Client: A phenylalanine on a strand of my target, ureidoglycolate lyase from Brucella ovis, meets side chains from two helices of a minibinder.

The target sequence is: MQIETLTVEPLTKEAFAPFGDVIEVEGAQLRLINNGTTERYHDLARVEAAGTQTRVLINIFRGQSFAAPIDIMMMERHPFGSQAFIPLNGRPFLVVVAEDAGAGPARPRAFLARGDQGVNYLRNIWHHPLLALEQKSDFLVVDRAGREDNLEEYFFSDYAYRIETTQTA

The starting binder is: GKRFLNREEIRDFMLDFLKRFLRYLESMGQLDPEVLKFALEEFEKALADAFREAAKKGGELELAEVAEYDREMAKRVRAFRRSR

A model of the two together, with the target as the first chain:
């Protein structure tokens, strides 16, 4: 069994495009509304809810903080809905995602999200559970309820991944 | 190029996974005594199942098959943890 180090990339819309949306004001389509008193940053995320008896949920996740080194031993995905995470406390967090390799996730990529950036994982995108940094933090989470089993987990067995530092390369 | 594992290699591979899995659960704040006990029980079952399957196949299993026993055991332990 081999442990491979994941380098941490800055979170950008371009780099994250295969996995979903970056929720941020920078680069967004700005619309002035309410007679010019409100800036609307338009259409930041593609929320999906599939299956039967489906509802979109808004939740608060209170995540414990983590510090490097961080082992990435598994990935999860949600076959029936997207899942957005928006930090409410302005603190950074790690986003670990992977493309699908058929039998499971491919080699993951790790991103450092700034406290003013959220993410939205598109439906069925492999990701690691929430990894808040610095201190316990709250996240607004937009996801899906419905009848179908909406959790798939994959544990790396013959290799594992590790984030040795949260500093970006 | 898939690798085949004999009985001793299966045990060593799955035991290494168990050690890493328990450390991971601990790092995530998910390893209390009940979860630990359940994990050890599920590991014993998974190992026995892997040995039984290897015996049917002439004493060896493909690495991918052994890894699947690890994954299924881990999923059962996580489901147990979530149900608490």
């Amino acid at each position: 069994m081999q442990i491979e180090t994941l380098t941490v990339e800055p979170l950008t819309k371009e780099a994250f495009a295969p996995f979903g949306d970056v929720i941020e004001v920078e680069g967004a389509q700005l619309r002035l509304i309410n007679n010019g008193t409100t800036e609307r940053y338009h259409d930041l995320a593609r929320v999906e809810a599939a299956g039967t008896q489906t509802r979109v949920l808004i939740n608060i996740f209170r995540g414990q903080s983590f510090a490097a080194p961080i082992d990435i031993m598994m990935m999860e995905r949600h076959p029936f809905g997207s899942q957005a995470f928006i930090p409410l406390n302005g603190r950074p967090f790690l986003v670990v995602v992977a493309e699908d390799a058929g039998a499971g996730p491919a080699r993951p990529r790790a991103f450092l999200a700034r406290g003013d950036q959220g993410v939205n994982y598109l439906r069925n995108i492999w990701h690691h559970p929430l990894l808040a940094l610095e201190q316990k933090s709250d996240f607004l989470v937009v996801d899906r309820a419905g009848r179908e089993d909406n959790l798939e987990e994959y544990f790396f067995s013959d290799y594992a991944y590790r984030i040795e530092t949260t500093q970006t390369a | 190029g898939k690798r085949f594992l004999n009985r001793e290699e299966i045990r060593d591979f799955m035991l290494d996974f168990l050690k890493r899995f328990l450390r991971y659960l601990e790092s995530m704040g998910q390893l209390d005594p009940e979860v630990l006990k359940f994990a050890l029980e599920e590991f014993e079952k998974a190992l026995a199942d892997a040995f039984r399957e290897a015996a049917k196949k002439g004493g060896e299993l493909e690495l991918a098959e052994v890894a699947e026993y690890d994954r299924e055991m881990a999923k059962r332990v996580r489901a147990f943890r979530r149900s608490r």

Consultant: That is the target's Phe155. Binder helix 1 covers it along with Met73, while helix 3 runs along the target from Leu151 to Ser157. All the structures and effects we discuss are computed, and none is a measurement of binding.

Client: What does the binder mutant Y24H/A67S do?

Consultant: It is predicted to impair binding. In helix 1, the smaller His24 keeps the target's Met73 and Met74 but gives up tyrosine's contact with Asp71 and hydrogen bond to His128. In helix 3, Ser67 gains a hydrogen bond to target Ser157. The two mutations are not separated here.

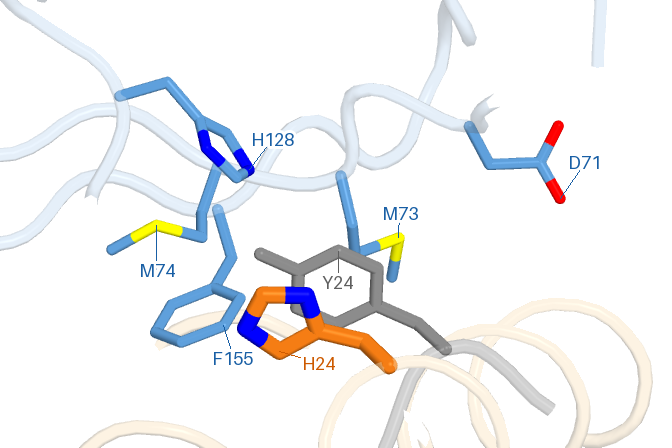
Y24H, with the old side chain gray, the new one orange, and target Asp71, Met73, Met74 and His128 blue. These views use one predicted model apiece and draw its polar contacts as dashes; the discussion ignores those that don't recur across predictions.

Client: What about M28T/L63K/R71M/R82H?

Consultant: This is predicted to be strongly deleterious, with no reliable placement of the binder. It replaces Met28, which rests on target Phe66 and His128, and two helix 3 arginines that bond to target Tyr154 and Glu153. Leu63 only grazes target Asp158. No single mutation can be blamed.

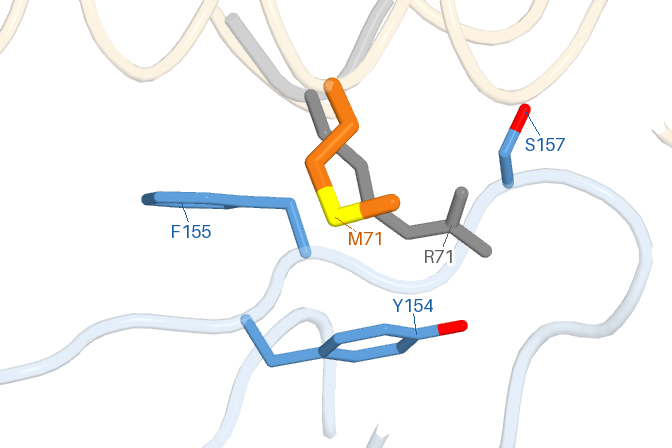
R71M, with target Tyr154, Phe155 and Ser157.

Client: And F21L, in helix 1?

Consultant: It is predicted to improve binding and becomes the current lead. Leucine touches the target's Met73 and Phe155 just as phenylalanine does, so the contacts do not explain the gain.

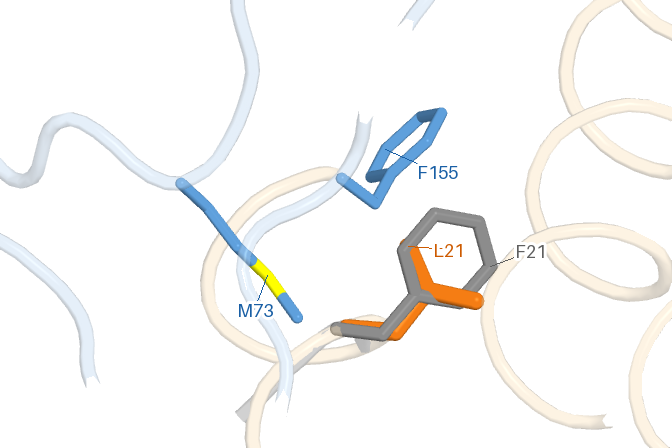
F21L, with target Met73 and Phe155.

Client: On that lead, what does L21V/R71V do?

Consultant: The pair is predicted to impair binding severely. Val21 no longer reaches target Met73, Val71 loses Phe155 and the hydrogen bond to Tyr154, and the binder shifts. Valine may be too short at either position, and its branched side chain suits helices poorly.

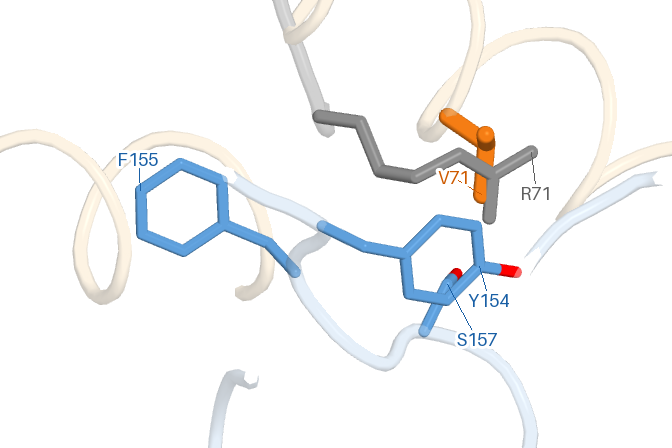
R71V, with target Tyr154, Phe155 and Ser157.

Client: How does P33A/A67S fare?

Consultant: It is predicted to be neutral and is not kept. Position 33, in helix 2, makes no lasting target contact. Ser67 bonds to target Ser157, while the binder's Arg20 trades its hydrogen bond to that residue's backbone for one to Met1, perhaps an even exchange.

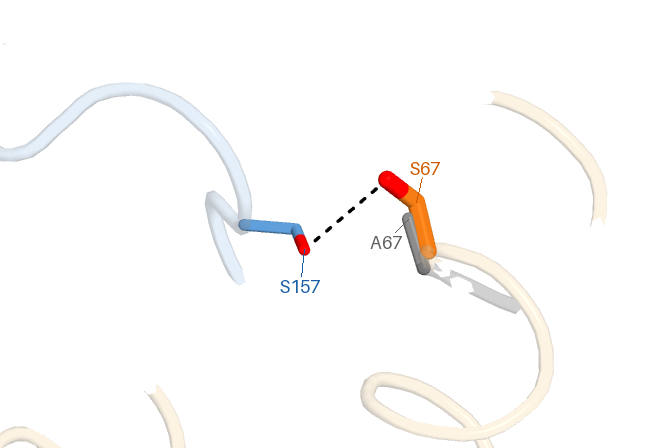
A67S, with target Ser157.

Client: What happens with S27I?

Consultant: Binding is predicted to be greatly impaired, and the binder's position becomes uncertain. Ser27, in helix 1, only brushes target Gln64 and Phe66. A bulky, branched residue may not fit this edge, though such light contacts cannot establish that.

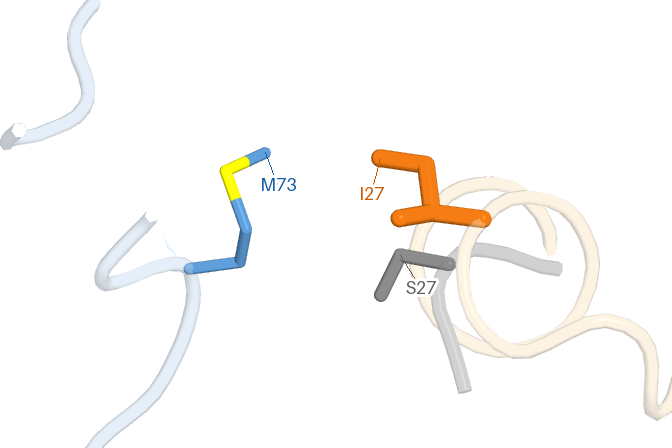
S27I, with the old binder laid onto the new pose and target Met73 drawn.

Client: And R20F/A67V?

Consultant: That mutant is predicted to be deleterious. Phe20 adds contacts with target Ile3, Asp71 and Ala160 but cannot make arginine's hydrogen bond to the Ser157 backbone. Val67 leans on Ser157, and binder Lys75 loses Glu153 and Phe155. The added packing apparently fails to repay the losses.

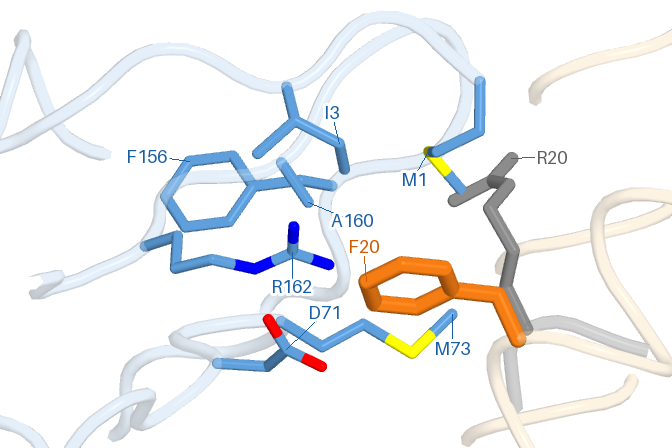
R20F, with target Met1, Ile3, Asp71, Met73 and Ala160.

Client: What does R82A do near the binder's C-terminus?

Consultant: It is predicted to impair binding. Arg82 lies against target Leu151 and forms a salt bridge with Glu153. Alanine reaches neither, which suggests that a long, positive side chain is useful here.

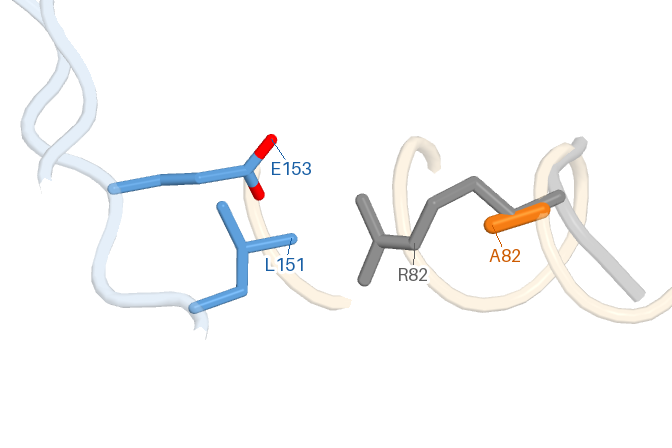
R82A, with target Leu151 and Glu153.

Client: How about S27D/A50V/R52S/A74P?

Consultant: The prediction is strongly deleterious. Positions 50 and 52, in helix 2, stay off the target. Pro74 still touches target Phe155, but the binder moves, and its Phe17 and Leu21 leave Met73. Proline may distort helix 3, although Asp27 could also be responsible.

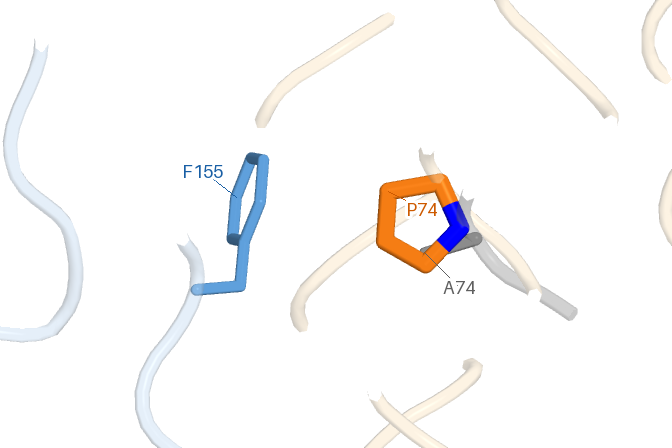
A74P, with the old binder laid onto the new pose and target Phe155 drawn.

Client: And S27D alone?

Consultant: By itself it is predicted to impair binding greatly. Asp27 puts a negative charge close to target Asp71, and the binder's Tyr24 loses its contact with that residue. Repulsion is plausible, but since uncharged isoleucine also fares badly, this position may need something small as well.

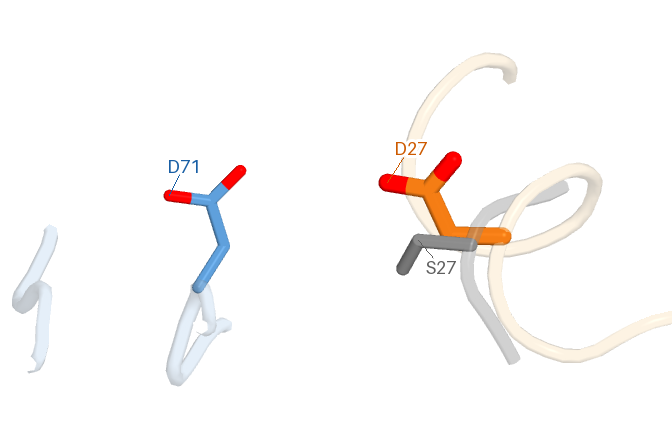
S27D, with target Asp71.

Client: What is the effect of A67S/R78M?

Consultant: It is predicted to be slightly beneficial, and both mutations join the current lead. Ser67 bonds to target Ser157. Met78, in helix 3, gives up a salt bridge to target Glu153 but lies against that residue and Phe155, so a flexible nonpolar side chain seems sufficient. Neither mutation can take sole credit.

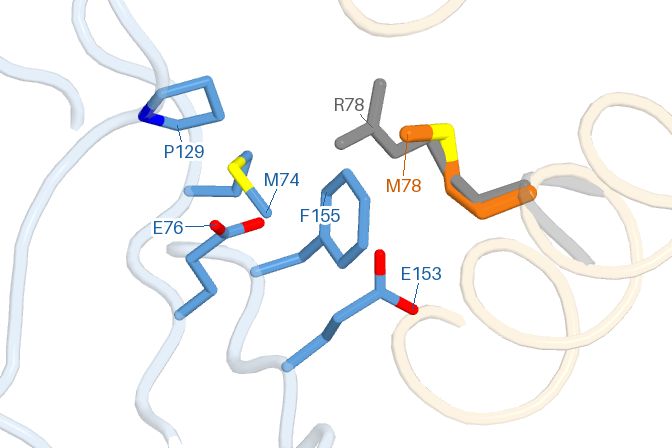
R78M, with target Met74, Glu153 and Phe155.

Client: What about D16N/Y24H?

Consultant: Binding is predicted to be essentially unchanged, so the current lead stands. Position 16, in helix 1, skims target Met1 either way. His24 again loses target Asp71 and His128, while binder Arg20 gains Ala160 and Met28 moves from His128 to Pro129. These changes may roughly cancel.

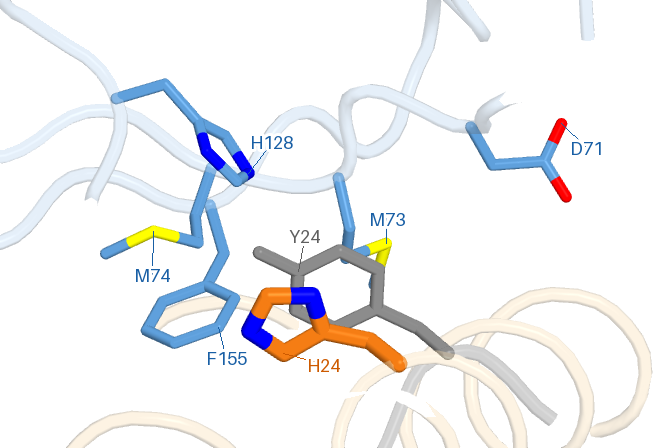
Y24H, with target Asp71, Met73, Met74 and His128.

Client: And M28W?

Consultant: This one is predicted to be neutral and is left behind. Tryptophan keeps target Phe66 and His128 and adds Pro129 and Leu131. There seems to be room for a large ring, but more contact brings no evident advantage.

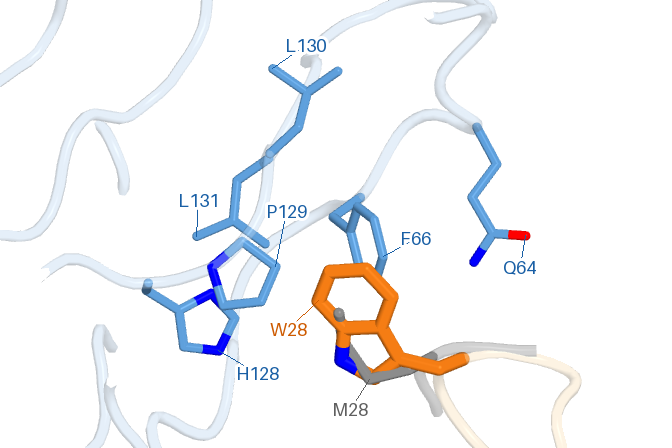
M28W, with target Phe66, His128, Pro129 and Leu131.

Client: How does L15K/D16N/Y24H/K75N fare?

Consultant: It is predicted to improve binding, and all four mutations enter the current lead. Lys15 is off the interface, Asn16 and His24 behave as before, and Asn75 in helix 3 only grazes target Glu153 and Phe155. Binder Arg23 gains a salt bridge to target Asp71, and Arg20 bonds to the Phe156 backbone. Since D16N/Y24H is neutral on the same lead, L15K, K75N or both probably make the difference, perhaps indirectly.

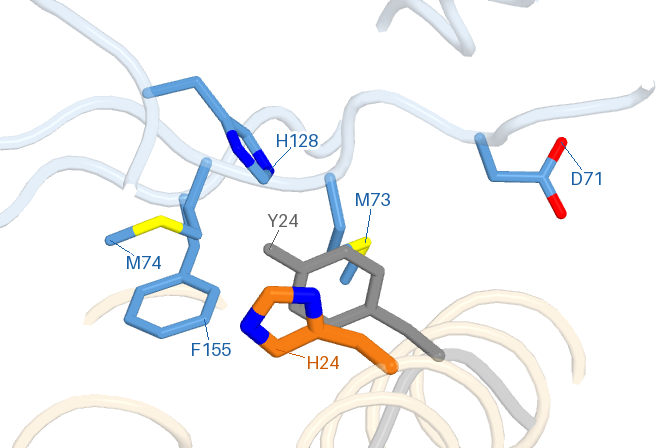
Y24H, with target Asp71, Met73, His128 and Phe155.

Client: What does R71Y/R82Y do?

Consultant: It is predicted to be highly deleterious, leaving no dependable binding arrangement. Both arginines are replaced, along with their bonds to target Tyr154 and Glu153. Tyrosine is stiffer and uncharged, so it probably cannot stand in at one or both positions.

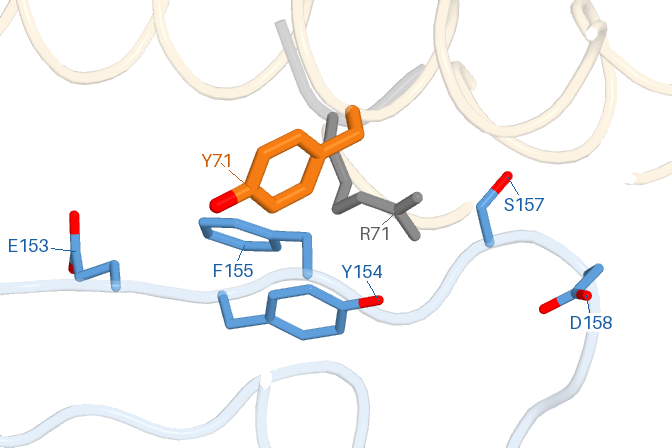
R71Y, with target Glu153, Tyr154 and Phe155.

Client: And F17T/S27H?

Consultant: These are predicted to impair binding drastically, and again the binder cannot be placed with confidence. Phe17, in helix 1, spans target Met73, Phe155 and Ser157, a surface threonine is likely too small to cover. Histidine also enlarges the sensitive position 27, so either mutation could be the cause.

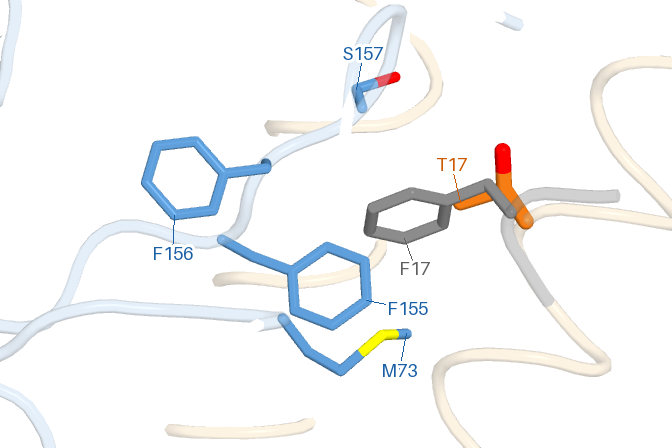
F17T, with target Met73, Phe155 and Ser157.

Client: What about L21F/F51L?

Consultant: The pair is predicted to be beneficial and becomes the current lead. Position 21 touches target Phe155 either way, and position 51 in helix 2 has no lasting target contact, so the contacts offer no explanation. Because leucine is favored at 21 in the starting binder, the preference may depend on the rest of the sequence, or the gain may come from Leu51.

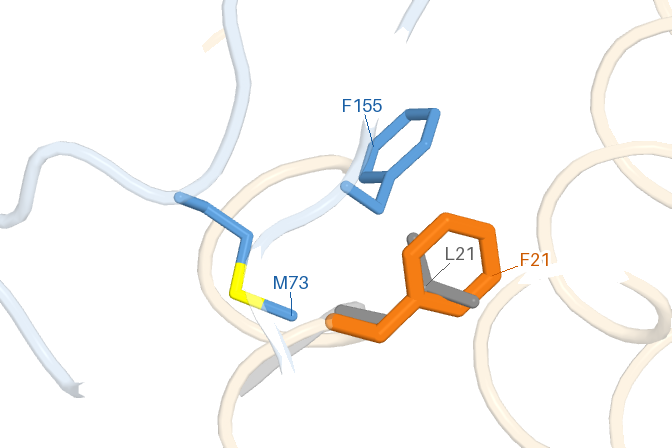
L21F, with target Met73 and Phe155.

Client: How does D70S do?

Consultant: It is predicted to impair binding. Asp70, in helix 3, hydrogen-bonds to target Ser157, and the shorter serine loses touch with it. Binder Arg71 picks up a bond to Ser157, apparently without making up the loss.

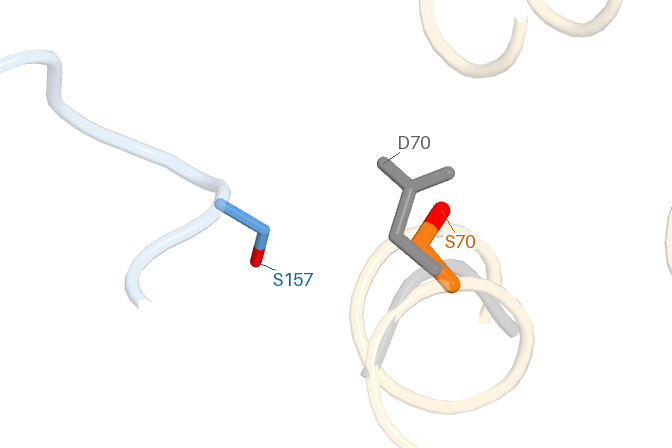
D70S, with target Ser157.

Client: And F21Q?

Consultant: Glutamine is predicted to be strongly deleterious. It scarcely reaches target Met73 and Phe155, and the binder's neighboring Phe17 loses Met73. Taken with the leucine and valine mutants, this suggests that position 21 needs a sizeable hydrophobic side chain.

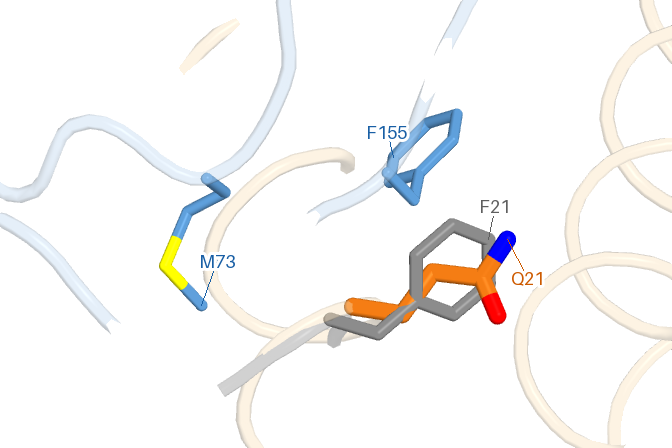
F21Q, with target Met73 and Phe155.

Client: Which design is best overall?

Consultant: The current lead, L15K/D16N/Y24H/F51L/A67S/K75N/R78M, with position 21 back to phenylalanine. It is predicted to bind far better than the starting binder, and its interface is modelled with confidence.

Its sequence is: GKRFLNREEIRDFMKNFLKRFLRHLESMGQLDPEVLKFALEEFEKALADALREAAKKGGELELAEVSEYDREMANRVMAFRRSR

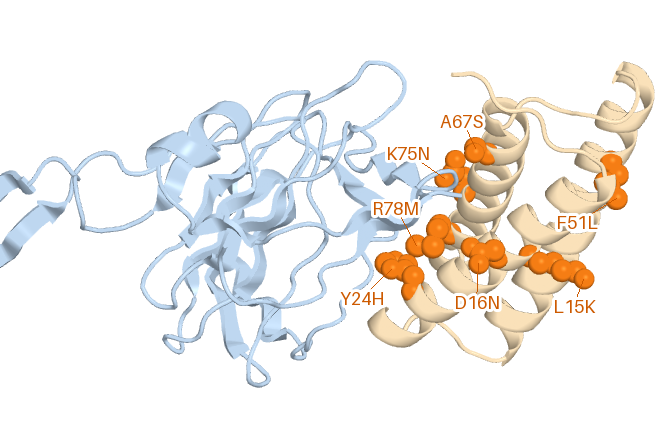
The final complex, with the target pale blue, the binder pale orange, and side chains that differ from the start as orange spheres.

Client: So what does this target want from a binder?

Consultant: The predictions favor hydrophobic cover for target Phe155 and Met73. The binder supplies it with Phe17 and a phenylalanine or leucine at 21, backed by Ala74 and Met78. Beside that core, Phe13 covers target Ser157 and Asp158, position 24 takes tyrosine or histidine depending on context, and position 28 takes methionine or tryptophan against target Phe66.

They also favor polar anchors: binder Arg20, Ser67 and Asp70 bonding to target Ser157, Arg71 to Tyr154, and Arg82 to Glu153. They argue against shortening Asp70 or Arg82, a polar residue at 21, and a bulky or acidic replacement for Ser27. Replacing Phe17, Arg20 or Arg71, or putting proline in helix 3, also looks risky, though that evidence comes only from combined mutations.